The target is the land plant ribonuclease P/MRP protein subunit POP5: MVVFKNRYMVLEMVVGHGLRLADVKITQNDVASAIQESLLVNFGEYGLASSLPSLQVKYVNGGTGICVVRSSRKQYRTIWAAITFVTEIRKLPLVFNLLDLSVQVRVGGQRSSVTQRS

The starting design is an 88-residue minibinder: NSESELSSEERRRLRLEFTRAQIRIYEKYKRILSEMIDEVEREIEEAEEEEDYDEEELKELKEEAKQLKKALKKLKRNIKILKKKARQ

A model of the two together, with the target as the first chain:
Amino acid sequence: MVVFKNRYMVLEMVVGHGLRLADVKITQNDVASAIQESLLVNFGEYGLASSLPSLQVKYVNGGTGICVVRSSRKQYRTIWAAITFVTEIRKLPLVFNLLDLSVQVRVGGQRSSVTQRS
Amino acid sequence: NSESELSSEERRRLRLEFTRAQIRIYEKYKRILSEMIDEVEREIEEAEEEEDYDEEELKELKEEAKQLKKALKKLKRNIKILKKKARQ
């Protein structure tokens, strides 16, 4: 039996200056680019290169501000740290609020999730 | 009144609200990051006690711990800066 341990980070985008997310239409590509830039700035070329293969922005709801980011077990702490240092997307002041960190476990070919709250 | 008619005092108030939200979130992150560092350090200790430990994996864990500690220092500095801005 093979057990995959991926991490899923559920995030809330909190924007500043009275802006509404629905009017800005932040996309998956916007979020991915911001995280990659933060990885480069804070962890260098090696940090970006080692993290990039496992970094997946799985879901961005521009209306609610909910994002889901997936990473490997080996890279999730570095990716999460990079997320914490994002202060803007397309010049819009923004901070990510971590709502949940969960582990995806695959058992017998079925997918399951383990939620870890802090 | 609309957002296009915001006074300088209203803009200042909105920036302060955002700064306070950042502080709240970053204080939570300070605790989480500290726990992650503790976790990685425990993994390092366990690996060093194994007779046939993977030397490359141990090197990667030590580098991760170093980078997370740098991130924690940066986060603490950012919180100080934000708190100073919030007092103005």

The site combines a helical face of the target, including R77, W80, T84 and F85, with a strand at V95 to L98 and a loop around H17. The binder's first helix spans all three regions, while its second lies against the helical face. All structures and outcomes here come from computer prediction, not laboratory measurement. Below, residues belong to the binder unless assigned to the target.

## Step 1

What does F18K/K28N/I32L, all in the first helix, do to the starting design?

Predicted binding is greatly reduced. Originally, F18 nestles among target V15, G16, P93, L94 and V95, K28 hydrogen-bonds to target N97 and the L98 backbone, and I32 meets target W80. The variant cannot be placed reliably. A charge in F18's greasy patch is a plausible cause, but no edit is isolated.

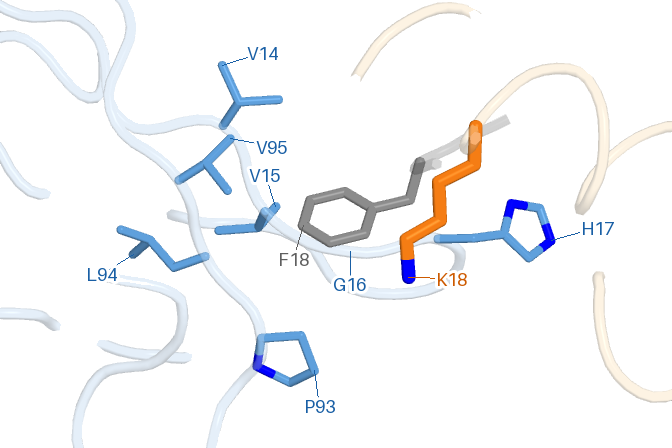
F18K beside target V15, G16 and P93 to V95, with the old side chain gray, the new orange and target residues blue. Dashes in these pictures mark polar contacts in a single prediction; the text counts only contacts that most of the models share.

## Step 2

Does E3Q, in the opening loop, make a difference?

Predicted binding is essentially unchanged. E3 only grazes target G18, and glutamine finds no lasting partner, so little seems at stake.

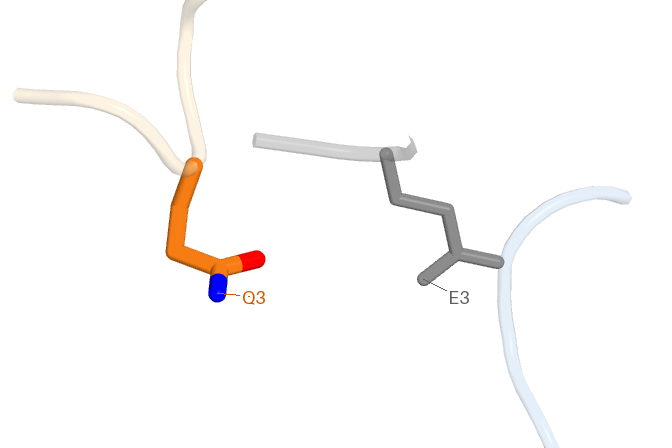
E3Q, with the old binder overlaid on the new pose and no target residue in range.

## Step 3

How does N78I, in the second helix, fare?

It is expected to neither help nor hurt. Isoleucine rests against target F85, which asparagine merely brushes, yet this sensible hydrophobic pairing brings no evident gain.

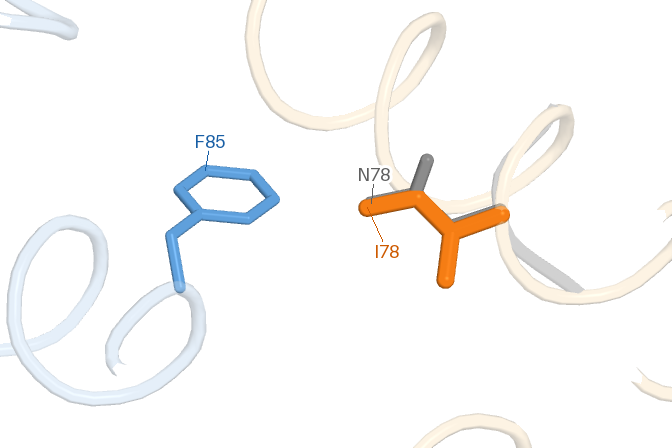
N78I beside target F85.

## Step 4

What follows from L14W/R15D/L68F, spread over both helices?

The set is predicted to destabilize the complex severely. W14 keeps target H17 and adds target G18, F68 keeps target R77 and adds target T78, and position 15 stays unengaged. These contacts do not explain the loss, though extra bulk or a helix-weakening aspartate might.

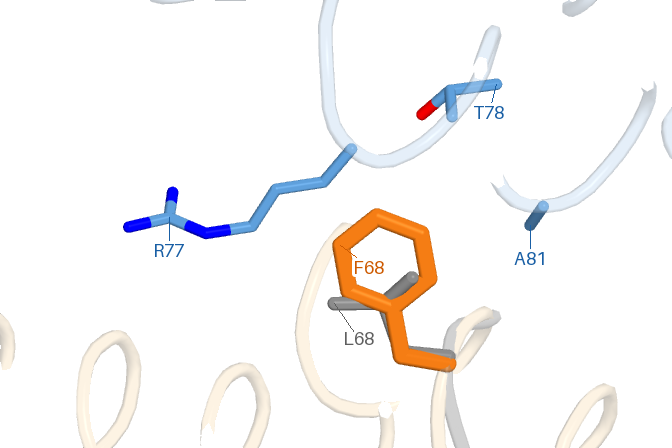
L68F near target R77, T78 and A81.

## Step 5

How does M36F/E63R/Q67G, also spanning both helices, compare with the start?

It is predicted to boost binding and becomes the running best. Like methionine, F36 lies against target Y76, R77 and W80, where a flat ring may fit better. R63 newly touches and hydrogen-bonds to target Y46, while G67 gives up most contact with target F43. Salt bridges from E43 to target R73 and E60 to target K74 disappear. No single edit can take the credit.

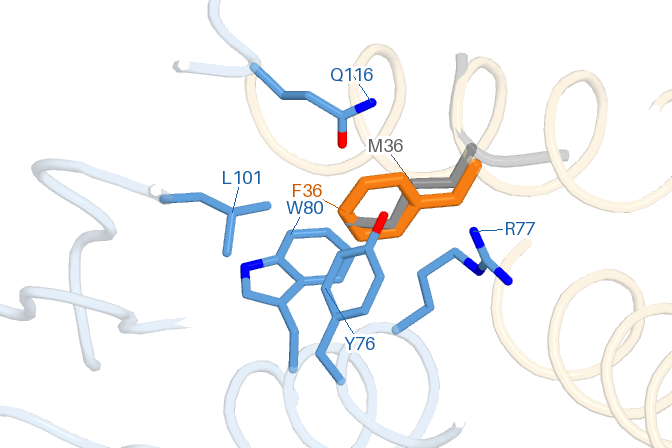
M36F among target Y76, R77, W80 and L101.

## Step 6

What happens when L14F/E64Q/G67L is added across the two helices?

Predicted binding is reduced. F14 extends from target H17 to G18, and L67 restores packing with target F43. Q64, however, trades a salt bridge with target R77 for a hydrogen bond to the backbone of target K74. Losing that charge pair may be the cost, though the other edits could contribute.

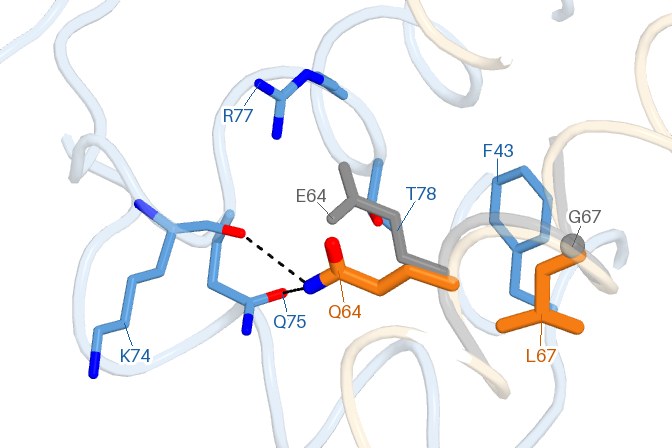
E64Q/G67L with target F43, K74 and R77.

## Step 7

Where does F18E/E57L/L68Y, again involving both helices, leave the design?

It is expected to hurt badly, and no dependable bound arrangement emerges. Beforehand, F18 occupies its nonpolar patch, E57 skims target K74, and L68 leans on target R77. Burying glutamate at 18 would probably be costly, but the larger ring at 68 is also suspect.

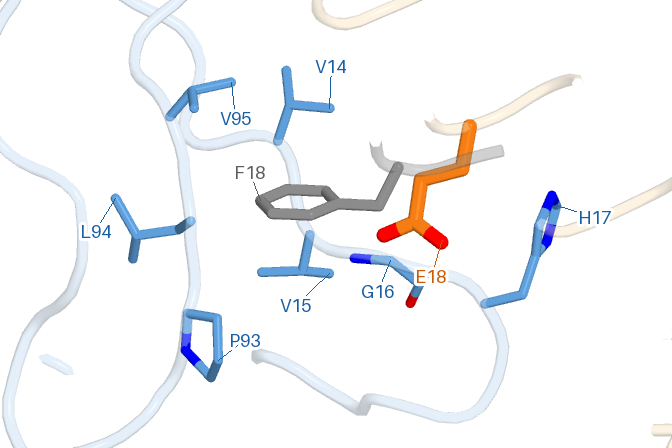
F18E near target V15, G16, P93 and L94.

## Step 8

Does L14S, in the first helix, shift the prediction?

Predicted binding holds steady. Serine still touches target H17 and hydrogen-bonds to its backbone, suggesting that leucine's bulk is unnecessary. R63 also loses its hydrogen bond to target Y46 without a net penalty.

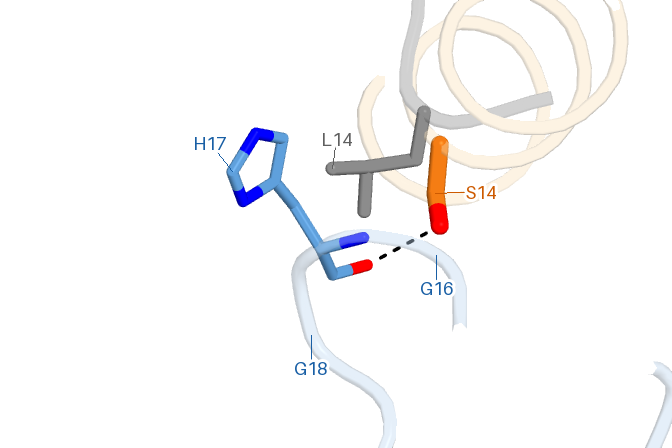
L14S beside target G16, H17 and G18.

## Step 9

What about the neighbouring edit, R15A?

No appreciable effect on binding is predicted. In the running best, R15 lies against target H17; alanine drops this contact, which appears dispensable.

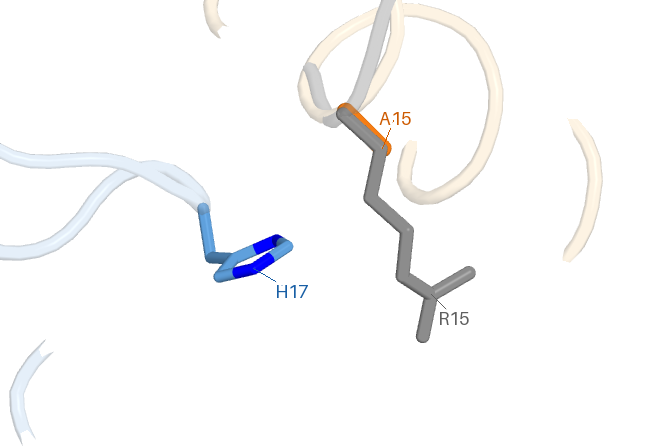
R15A beside target H17.

## Step 10

What is the effect of Y29H, midway along the first helix?

It is predicted to stabilize the complex and is carried into the running best. Histidine retains tyrosine's contacts with target W80, T84, N97 and L98, including the hydrogen bond to the L98 backbone. It exchanges a bond to the backbone of target F96 for one to target T84.

Elsewhere, E17 now reaches target H17, I25 target V14, and Y26 target T84. The smaller polar ring may let the helix settle more closely.

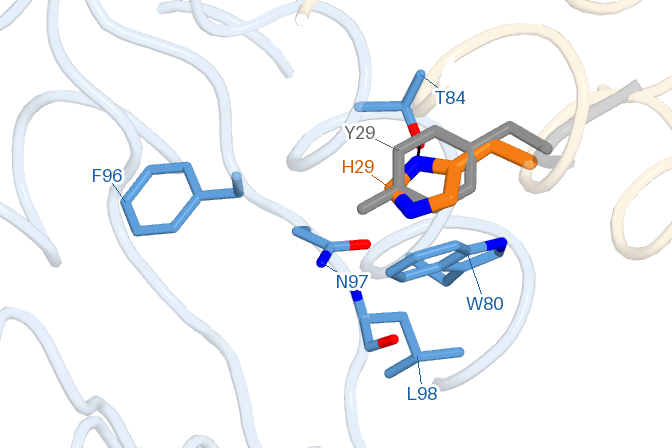
Y29H among target W80, T84, F96, N97 and L98.

## Step 11

How do the two helices respond to F18L/E64A/L75F?

The combination is predicted to diminish binding. L18 stays in its patch but loses target G16, and A64 forfeits the salt bridge to target R77. F75 adds target W80 and A81 to leucine's contacts with target T84 and F85. The losses may outweigh this wider packing, or the new ring may itself fit poorly.

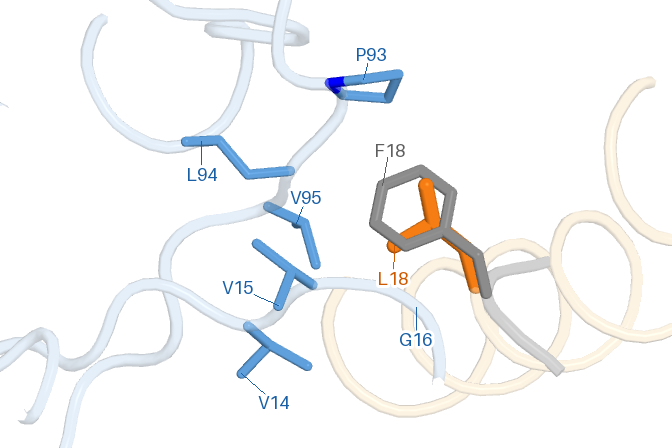
F18L near target V15, G16, P93 and L94.

## Step 12

Does E57Y, in the second helix, alter anything?

Predicted binding stays level. Glutamate has no stable partner here and tyrosine only skims target R73, consistent with a peripheral position.

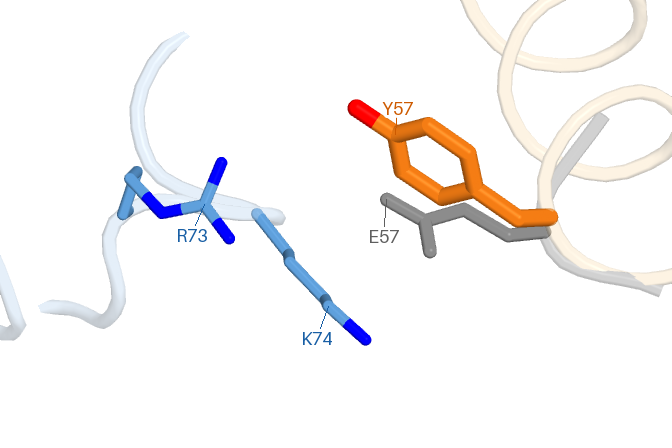
E57Y near target R73 and K74.

## Step 13

What comes of the loop edit E3N?

The complex is expected to be about as stable. E3 now touches target G18 and forms a salt bridge with target R20. Asparagine loses both, suggesting that these loop contacts contribute little.

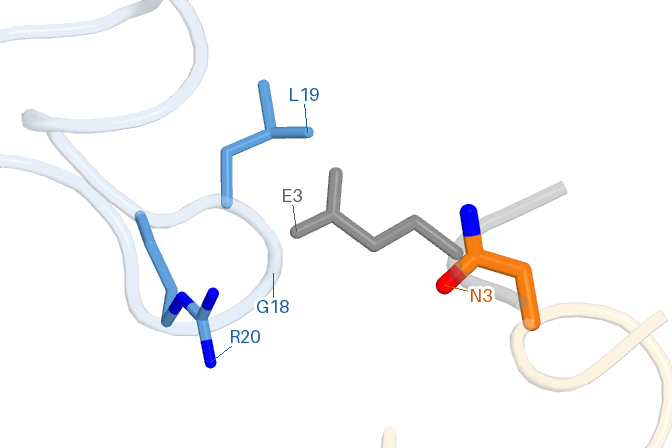
E3N with target G18, L19 and R20.

## Step 14

How does the first helix take E39A?

Predicted binding is unchanged, although alanine removes a hydrogen bond to target Y76 and a salt bridge to target R77. E43 and E64 also pair with that arginine, perhaps making E39 redundant.

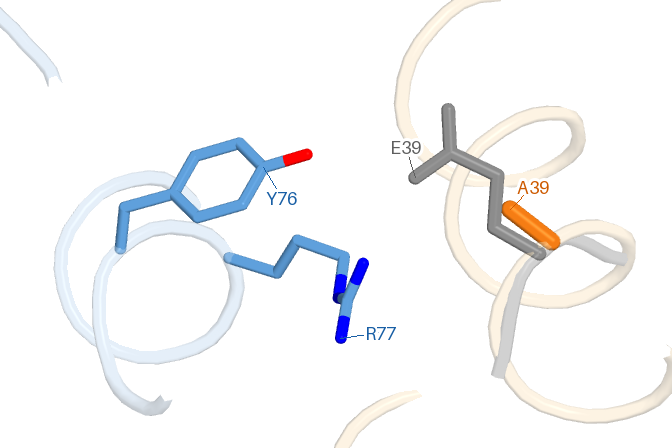
E39A beside target Y76 and R77.

## Step 15

What does L33A do in the same helix?

The edit is predicted to be neutral. Leucine only brushes target A81, whereas alanine sits against target W80. Nearby, I32 gains target L98 and L75 loses target T84, shifts that may offset each other.

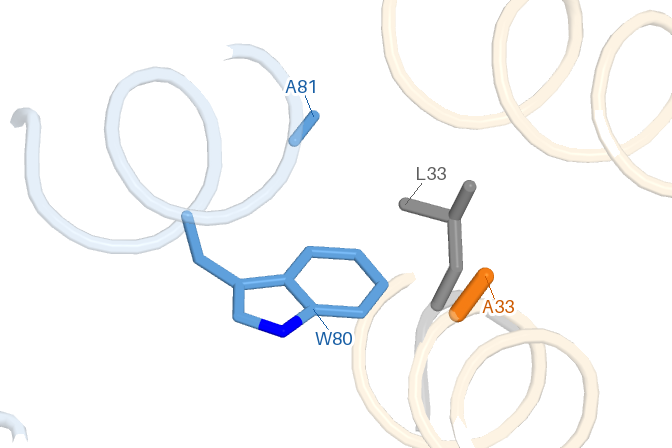
L33A beside target W80 and A81.

## Step 16

Does rewriting the loop with E3V/S4E/L6Y matter?

Predicted binding hardly moves. V3 loses target G18 and R20, position 4 remains free, and Y6 just reaches target L19. The loop again appears incidental.

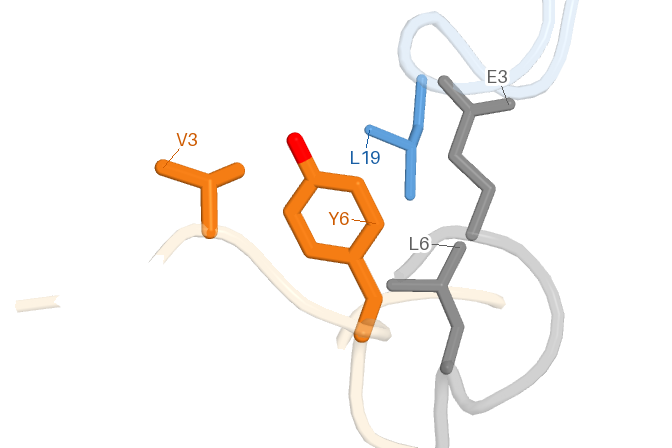
E3V/L6Y near target L19, with the old binder overlaid on the new pose.

## Step 17

How does F36Y, in the first helix, compare with the running best?

It is expected to bind about equally well. Tyrosine keeps target Y76, R77 and W80 but lacks the contact F36 now makes with target L101. Either ring seems to suit this surface.

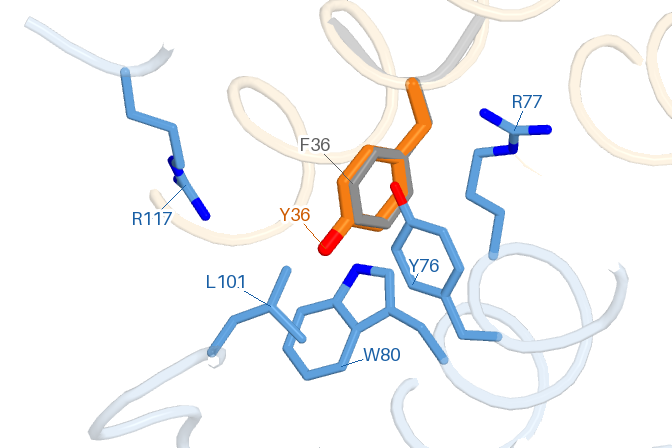
F36Y among target Y76, R77, W80 and L101.

## Step 18

What results from E17A, earlier in that helix?

Predicted binding is much the same. Alanine gives up both packing and a hydrogen bond with target H17, so that interaction appears optional.

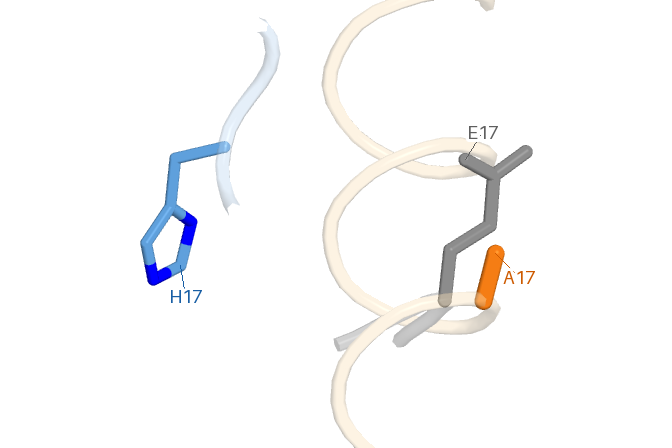
E17A beside target H17.

## Step 19

What does E3R/L33I/E46Q, in the loop and first helix, bring?

No clear change in binding is predicted. R3 loses target G18 and R20, I33 settles against target W80 and A81, and position 46 remains unengaged. These effects may be small or may cancel.

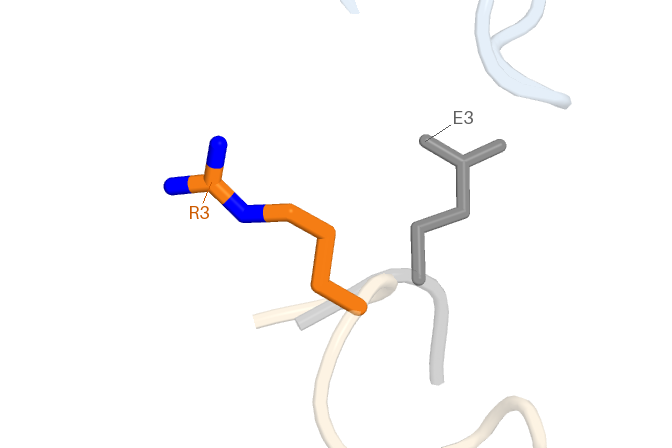
E3R, with the old binder overlaid on the new pose and no target residue in range.

## The overall best

The best design carries Y29H/M36F/E63R/Q67G, and its predicted binding is greatly improved over the start: NSESELSSEERRRLRLEFTRAQIRIYEKHKRILSEFIDEVEREIEEAEEEEDYDEEELKELKREAKGLKKALKKLKRNIKILKKKARQ

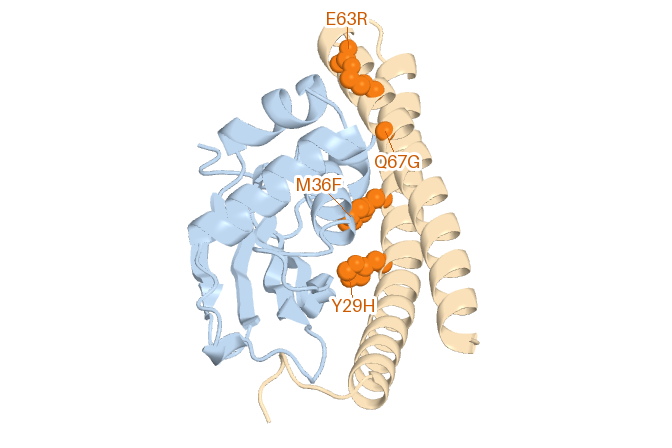
The final complex, with the target pale blue, the binder pale orange and the altered side chains as orange spheres.

## What POP5 wants from a binder

The predictions favor a largely nonpolar track along the first helix: phenylalanine at 18 against target V15, G16, P93 and L94, I25 and Y26 over target V95, and I32 with an aromatic residue at 36 around target W80. Histidine at 29, hydrogen-bonding to target T84 and L98, is the only gain traced to a single edit. Beside it, K28 bonds to the target strand.

On the second helix, the favored design keeps glutamate at 64 and leucine at 68 against target R77, arginine at 63 against target Y46, and leucine at 75 against target F85.

The predictions argue against charge at 18, aromatic bulk at 68 and removing the acid at 64, although each warning rests on combined edits. They are largely indifferent to the loop edits tried and to trimming 14, 15, 17, 33 or 39 individually, so a visible contact need not be an important one.